# Shaping a minibinder against the sheet of UPF0250 protein DCE12_08050

A tyrosine stood out from one strand of this site, with lysines and a serine-rich loop nearby and a stretch of methionine and leucine side chains running across the sheet beyond it. It belonged to UPF0250 protein DCE12_08050 from Pseudomonadota, the target of a 63-residue helical minibinder.

Target sequence: MANESKADEIPEELLSFPCEFQIKAMGKQVTGFDDRVREIVSRHLHGGKILDLRIRESGSSKYVSVSCTIEATSRQQLDAIYMDLNSENDILLTL

Starting binder: ERTAEELERIFLRGVERLPREKRSPALTQEISRFVDSLSEREYELFGEIAPKYRGDHLRALAQ

A model of the two together, with the target as the first chain:
Amino acid sequence: MANESKADEIPEELLSFPCEFQIKAMGKQVTGFDDRVREIVSRHLHGGKILDLRIRESGSSKYVSVSCTIEATSRQQLDAIYMDLNSENDILLTL
Amino acid sequence: ERTAEELERIFLRGVERLPREKRSPALTQEISRFVDSLSEREYELFGEIAPKYRGDHLRALAQ
Repeated sequence: MANESKADEIPEELLSFPCEFQIKAMGKQVTGFDDRVREIVSRHLHGGKILDLRIRESGSSKYVSVSCTIEATSRQQLDAIYMDLNSENDILLTL
Repeated sequence: ERTAEELERIFLRGVERLPREKRSPALTQEISRFVDSLSEREYELFGEIAPKYRGDHLRALAQ
């Protein structure tokens, strides 16, 4: 039926899986940056898909970010994605 | 328009204030929207900041 118990305790501070989760990877503009981020994220989706992908460049085009929206199924999945992204030399920051 | 120092404070406050297992989807989206809201100049300044905190971001996730 309708979910009516959310008023008792609001768990906005906790990840409740599955959930939509946006991963943003920022780096210097290099050929194939977006493809690389897409590849790394996709390794951990276990048959799922990236739900939305957006690309932004800085004003001088020196920096680029890729925002990937996924359905995250566990904290372990997110940790694995972030560790792989962080090991990539071209990725300066992930959110 | 915000300065590099202001951008840095906002980033650190958002990332370092929450325990890893309690990371809020709302906070994550808020930080992402903040980055999306940056002007082209501010975004470039934020890119110069990011390398200073790459290890800190990973450490926060692992803690």

All structures and effects on binding described here were computed, not measured. Each candidate was made from the incumbent, meaning the best design up to that point, and compared with it. Target residues are always marked as such, and all others belong to the binder.

## Helices 2 and 3 across the target's sheet

The first candidate combined E44H and E48V in helix 3. E44 had hydrogen-bonded to target S60, while E48 had formed a salt bridge with target K62 and both leaned on and hydrogen-bonded to the tyrosine, target Y63. With the pair in place, predicted binding was weaker than for the starting design. The complex could not be modelled reliably, so there were no new contacts to read. Removing acids beside a lysine and a polar loop was a plausible cause, though the cost could not be divided between the mutations.

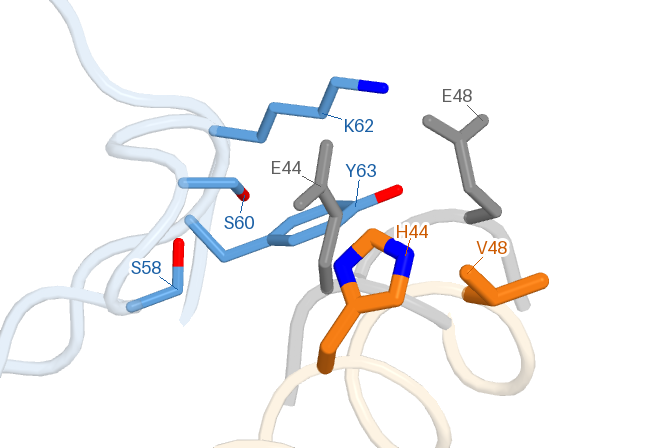
E44H and E48V near target S58, S60, K62 and Y63, with old side chains in gray, new ones in orange and target residues in blue. These views use one predicted model apiece and draw its polar contacts as dashes; the discussion ignores those that don't recur across predictions.

P25S replaced a helix 2 proline that had rested against target L15. Bearing this mutation, the binder was predicted to bind with much the same strength, and the starting design stayed. Serine touched target L15 and F21, and elsewhere the E40 backbone gained a hydrogen bond to the backbone of target G59. The proline ring seemed dispensable at this edge.

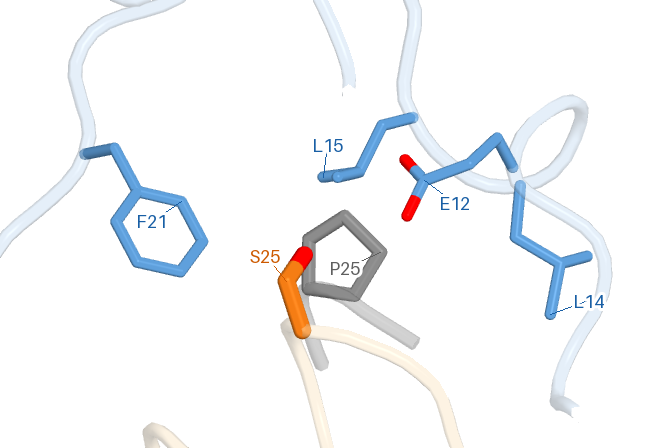
P25S beside target E12, L14, L15 and F21.

E48I changed only the glutamate that had engaged target K62 and Y63. Following this mutation, the modelled complex was less stable, and the candidate was dropped. No trustworthy placement of the binder emerged. Isoleucine cannot replace a carboxylate's polar bonds, which may have mattered in this background. Like valine, it also branches at the beta carbon, a shape that helices accommodate less readily.

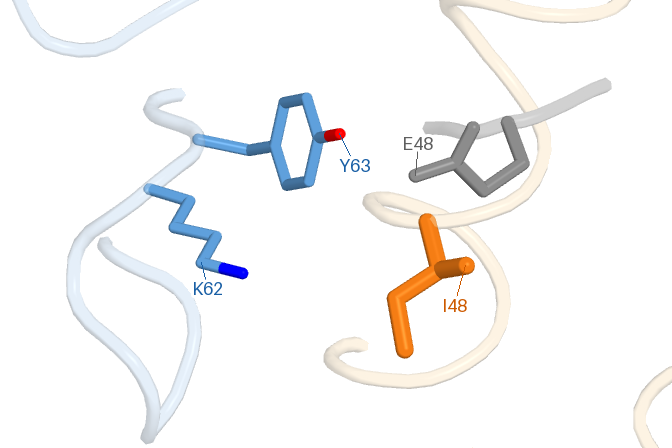
E48I next to target K62 and Y63.

F46V and A50F together moved an aromatic ring one turn along helix 3. F46 had lain against target M26 and L93, and A50 against target L93. With both in place, computed binding was weaker than for the incumbent, so neither was kept. The bound arrangement was too uncertain to interpret. Valine may have left a hollow, phenylalanine may have crowded a space suited to alanine, or both.

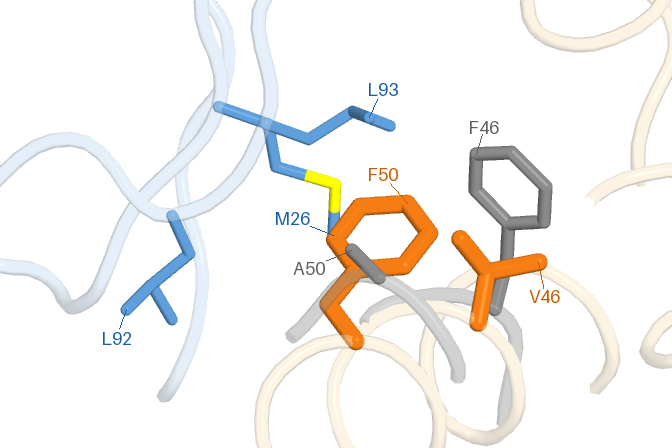
F46V and A50F with target M26, L92 and L93.

D36E lengthened a helix 2 acid that had formed a salt bridge with target K24 and, through its backbone, a hydrogen bond to target R56. Carrying glutamate there, the binder was expected to bind less strongly, and aspartate stayed. The prediction offered no dependable geometry. Since the charge was unchanged, the likely issue was reach: an extra methylene can push a carboxylate past its partner and adds flexibility that must be frozen out on binding.

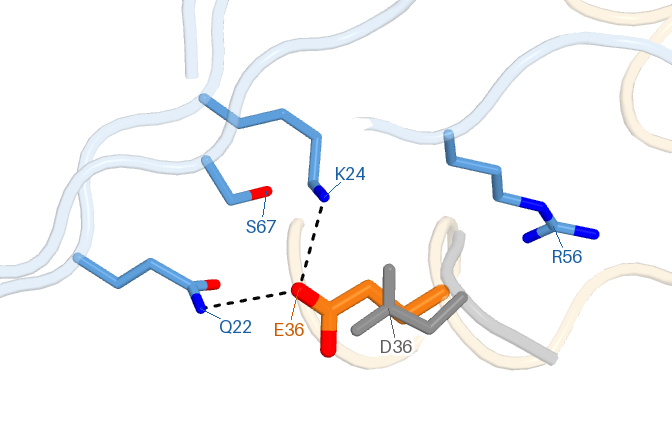
D36E among target Q22, K24, R56 and S67.

P51E replaced a proline late in helix 3 that had touched target L92. Following the mutation, the complex was predicted to be more stable, and this candidate became the incumbent. Glutamate kept that contact, lay along target K28 and Y63, and formed a salt bridge to the lysine and a hydrogen bond to the tyrosine. R23 also gained a hydrogen bond to the backbone of target T94. Meanwhile, E48 gave up its hydrogen bond to target Y63, V35 lost touch with target K24, and F46 with target M26.

The new polar bonds may have helped, but so might simply exchanging proline, which lacks the backbone NH that a helix uses, for a long, helix-friendly residue.

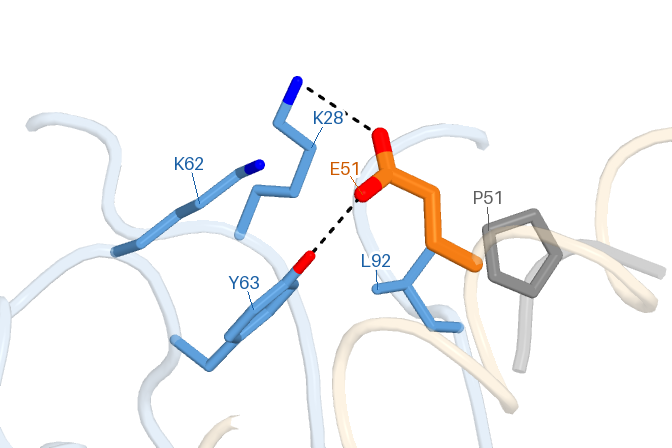
P51E with target K28, K62, Y63 and L92.

## The connecting loop, helix 4 and the polar side of helix 3

L38I altered the loop between helices 2 and 3, where the leucine's backbone had hydrogen-bonded to target R56. With isoleucine in place, predicted binding was about the same as for the incumbent, which remained the P51E design. The backbone bond survived, as might be expected of a contact that did not use the side chain. Farther off, R20 met target Y82 and R23 lost its bond to target T94.

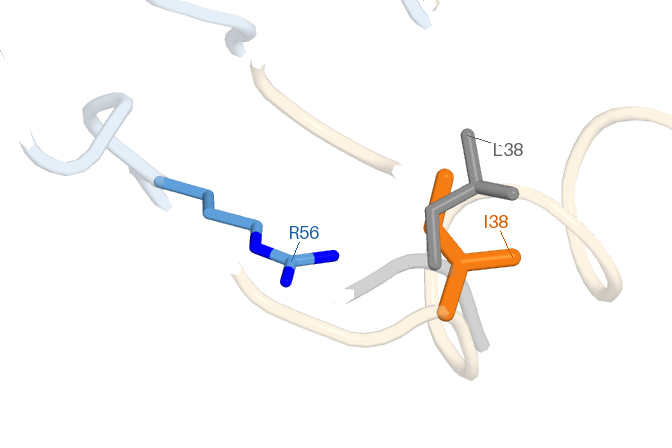
L38I beside target R56.

L61M changed a helix 4 residue that had made no lasting contact with the target. Bearing methionine, the binder had essentially unchanged computed affinity, and the mutation was not kept. Methionine found no steady partner either, although R20 again reached target Y82. Trading one hydrophobic residue for another away from the interface apparently mattered little.

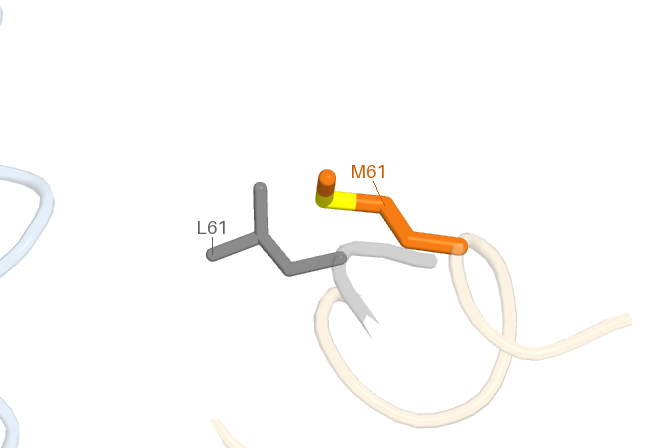
L61M, with the old binder laid onto the new pose and no target residue close enough to draw.

E44D shortened an acid that, in the incumbent, had hydrogen-bonded to target S58 and S60, including the latter's backbone, and rested against target S58 and Y63. Following the change, the modelled complex was about equally stable, so E44 stayed. Aspartate preserved the hydrogen bonds while settling against target G59 and S60 instead. Backbone bonds appeared from E40 to target G59 and from E48 to target Y63, and F46 regained target M26. This loop seemed to accept a carboxylate at either length, unlike the site facing D36.

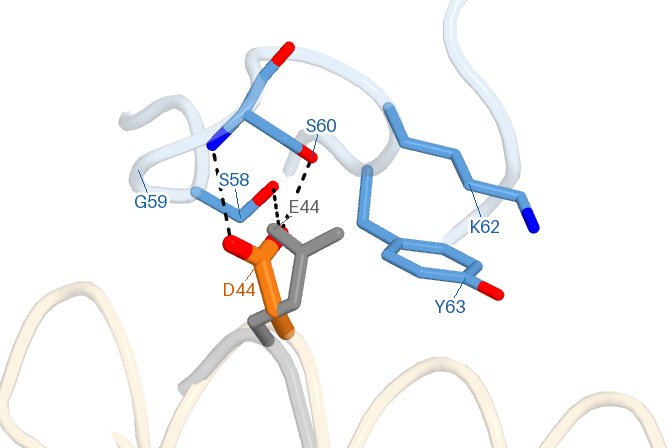
E44D with target S58, G59, S60, K62 and Y63.

E48M replaced a glutamate that by now only leaned on target Y63. With methionine in place, binding was predicted to roughly match that of the incumbent, which was retained. Methionine lay against the same ring. The contrast with E48I had two possible readings: E51 now supplied an acid near the tyrosine, or an unbranched chain suited the helix better. Because both background and side chain differed, the comparison could not separate them.

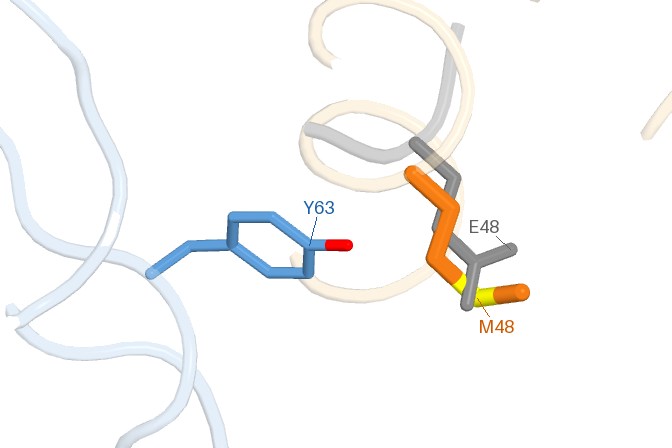
E48M against target Y63.

H57N, in helix 4, replaced a histidine with no persistent target partner. Bearing asparagine, the binder was expected to bind about as strongly, and the incumbent stood. The new residue also made no steady contact. R23 lost its hydrogen bond to the backbone of target T94, suggesting that this bond alone contributed little.

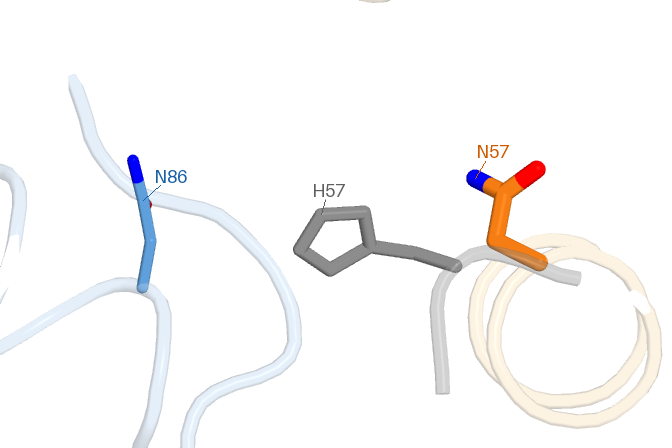
H57N in the vicinity of target N86.

## The faces opposite target L95 and Y63

S32F put a large ring in helix 2, where serine had hydrogen-bonded to target Q22 and touched target L95. Following this mutation, the predicted complex was less stable, and serine was retained. Phenylalanine pressed against target Q22, K24 and S67, while R20 picked up target Y82 and V35 picked up target K24. Those added contacts did not compensate, probably because the ring removed a hydrogen bond and covered polar groups without offering them a partner.

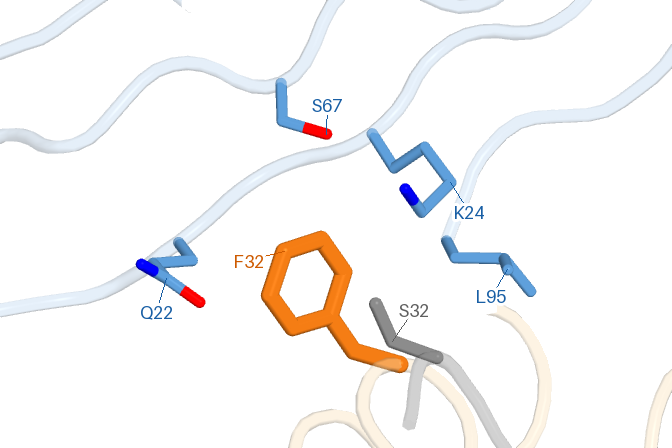
S32F among target Q22, K24, S67 and L95.

P25A replaced the helix 2 proline, which now lay against target E13, L15 and F21. With alanine in place, computed binding was about level with the incumbent's, and proline stayed. Alanine held on to target L15 and F21 but not target E13. R20 gained target Y82, and R23 let go of target T94. Together with P25S, this suggested that several small residues could serve here.

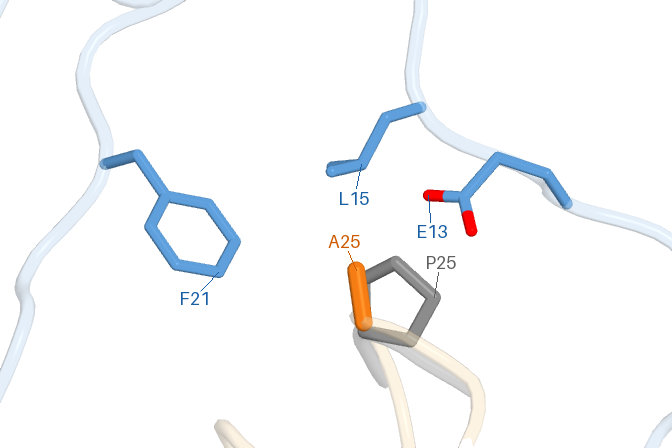
P25A beside target E13, L15 and F21.

I31V trimmed a helix 2 side chain that had sat against target L95. Bearing valine, the binder showed no real change in predicted strength, and the mutation was set aside. Valine still reached target L95, and V35 regained contact with target K24. The extra carbon of isoleucine was apparently not needed to cover the leucine.

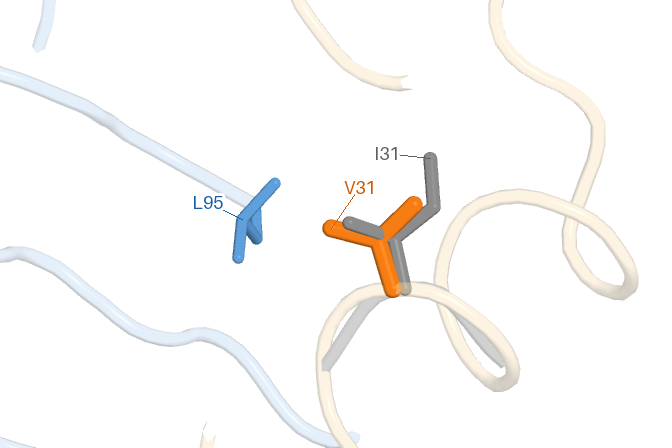
I31V next to target L95.

E48K reversed the charge of the residue resting on target Y63. Following the reversal, the complex was computed to be about as stable as before, leaving the incumbent unchanged. Lysine also rested on the tyrosine, and F46 recovered its contact with target M26. With E51 present, position 48 seemed to contribute mainly through its hydrocarbon stem, which glutamate, methionine and lysine all provide.

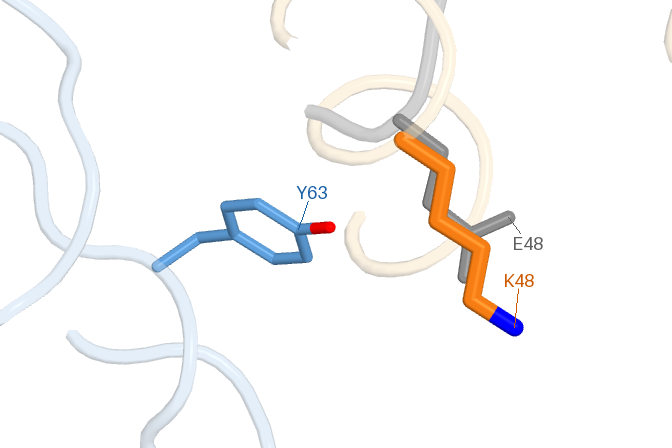
E48K against target Y63.

T28L in helix 2 came together with G47L in helix 3. T28 had touched target L95, while G47 had only grazed target M26, Y63 and L92. With both leucines in place, predicted binding was stronger than for the incumbent, and the pair was carried forward alongside P51E.

L28 bridged target Y82 and L95, and L47 nestled against target M26 and Y63. P25 gained target L78, whereas Y43 lost contact with target M26 and E57, and R23 lost its bond to target T94. Both leucines plausibly buried nonpolar surface that the smaller residues had left open, and replacing glycine may also have steadied helix 3. Neither was tried alone, so the credit belonged to the pair.

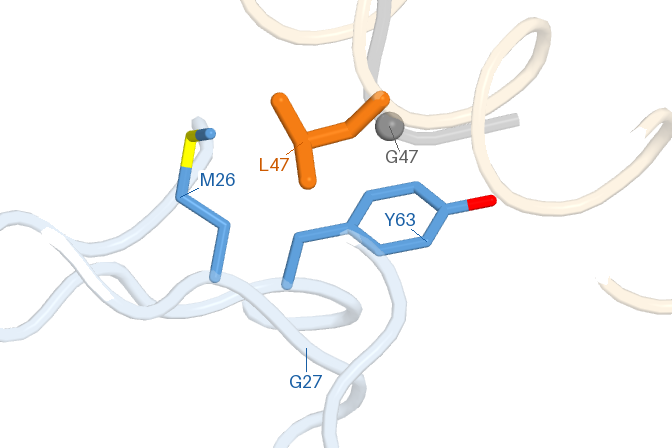
G47L with target M26, G27 and Y63.

## The end of helix 1 and the flanks of helix 3

P19A replaced a helix 1 proline that had no steady contact with the target. Bearing alanine, the binder was predicted to bind far more strongly, and it became the incumbent. A19 made no steady contact either, so its own contacts did not explain the gain. In the following loop, however, the K22 backbone now hydrogen-bonded to target R75, and R23 to both the side chain and backbone of target T94. Removing proline may have let the helix finish more regularly and positioned that loop better.

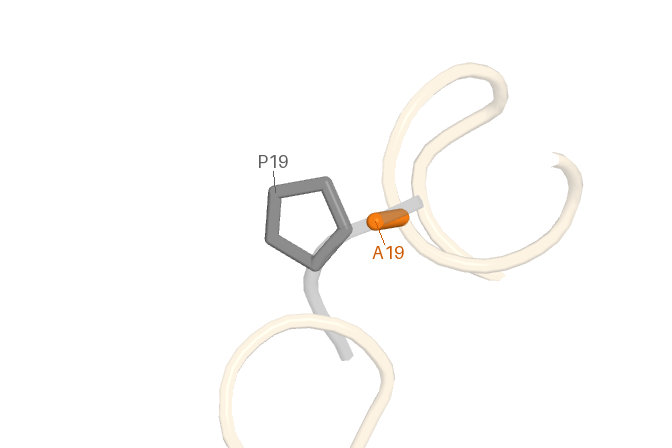
P19A, with no target residue near enough to be drawn.

E51R was paired with Q63N at the binder's C terminus. E51 had touched target K28 and L92, with a salt bridge to that lysine and a hydrogen bond to target Y63, and the binder's Q63 had rested on target N86. Following both mutations, the modelled complex was about equally stable, and neither was adopted.

Arginine kept the contact with target L92 but brought its positive charge close to target K62, and asparagine only brushed target N86. E48 resumed hydrogen bonding to target Y63, perhaps compensating. The salt bridge therefore looked dispensable in this background, hinting that P51E had owed part of its benefit to the loss of proline.

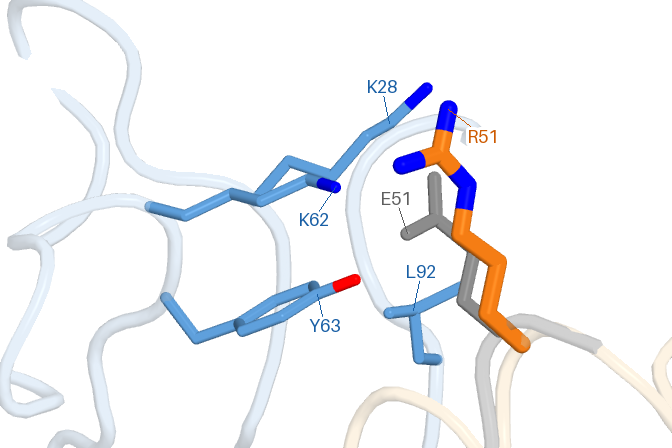
E51R with target K28, K62, Y63 and L92.

Y43H and E48Y both fell in helix 3. Y43 had lain against target R56 and S58 and hydrogen-bonded to the backbones of target R56 and S65, as well as the latter's hydroxyl. E48 had leaned on target Y63. With the pair in place, expected binding was about the same as for the incumbent, which stayed.

Histidine retained the contacts with target R56 and S58 and the bond to the serine hydroxyl, though not the backbone bonds, and Y48 lay against target Y63. V35 gained target K24 and E44 settled against target S58. In exchange, E51 no longer lay along target K28, R59 lost its bond to the backbone of target L92, and Q63 left target N86. A smaller polar ring appeared able to do much of the work of Y43, at least alongside E48Y.

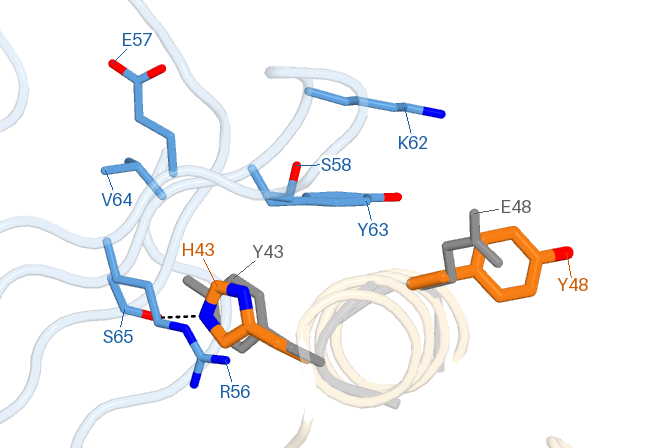
Y43H and E48Y among target R56, S58, K62, Y63 and S65.

## The interface as a whole

The best design overall carried P19A, T28L, G47L and P51E. Its predicted binding was far stronger than that of the start, and its interface was modelled with confidence.

Final binder: ERTAEELERIFLRGVERLAREKRSPALLQEISRFVDSLSEREYELFLEIAEKYRGDHLRALAQ

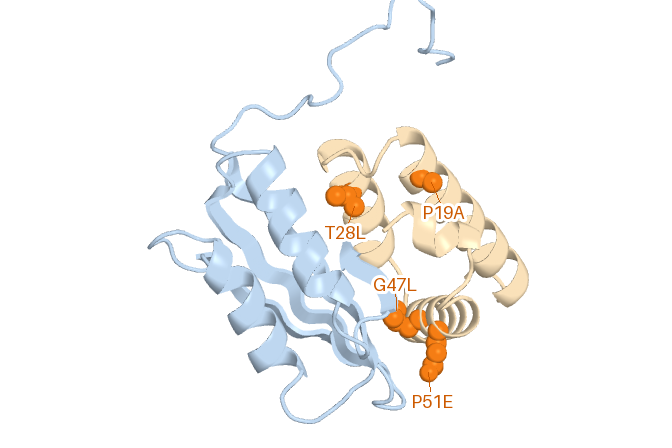
The whole final complex, with the target in pale blue, the binder in pale orange and side chains that differ from the start as orange spheres.

The predictions favored a binder that covered the target's nonpolar patches with aliphatic side chains. Leucines at 28 and 47, introduced as a pair, met target F21, Y82 and L95 on one side and target M26 and Y63 on the other. Isoleucine or valine served at 31, and a small residue sufficed at 25.

At the polar part of the site, they favored serine at 32 and aspartate at 36, facing target Q22 and K24, with the backbone at 35 and 38 holding target R56. A hydrogen-bonding ring at 43 suited target S65, and an acid of either length at 44 suited the target's serine-rich loop. Position 51 did well with a long, helix-friendly residue reaching target L92, and once E51 was present, position 48 accepted varied side chains against target Y63.

The predictions argued against a bulky ring at 32, a longer acid at 36, shifting the phenylalanine from 46 to 50 and, at least in the starting background, beta-branched residues at 48. They also favored keeping proline out of helical positions 19 and 51, even though position 19 made no steady contact with the target.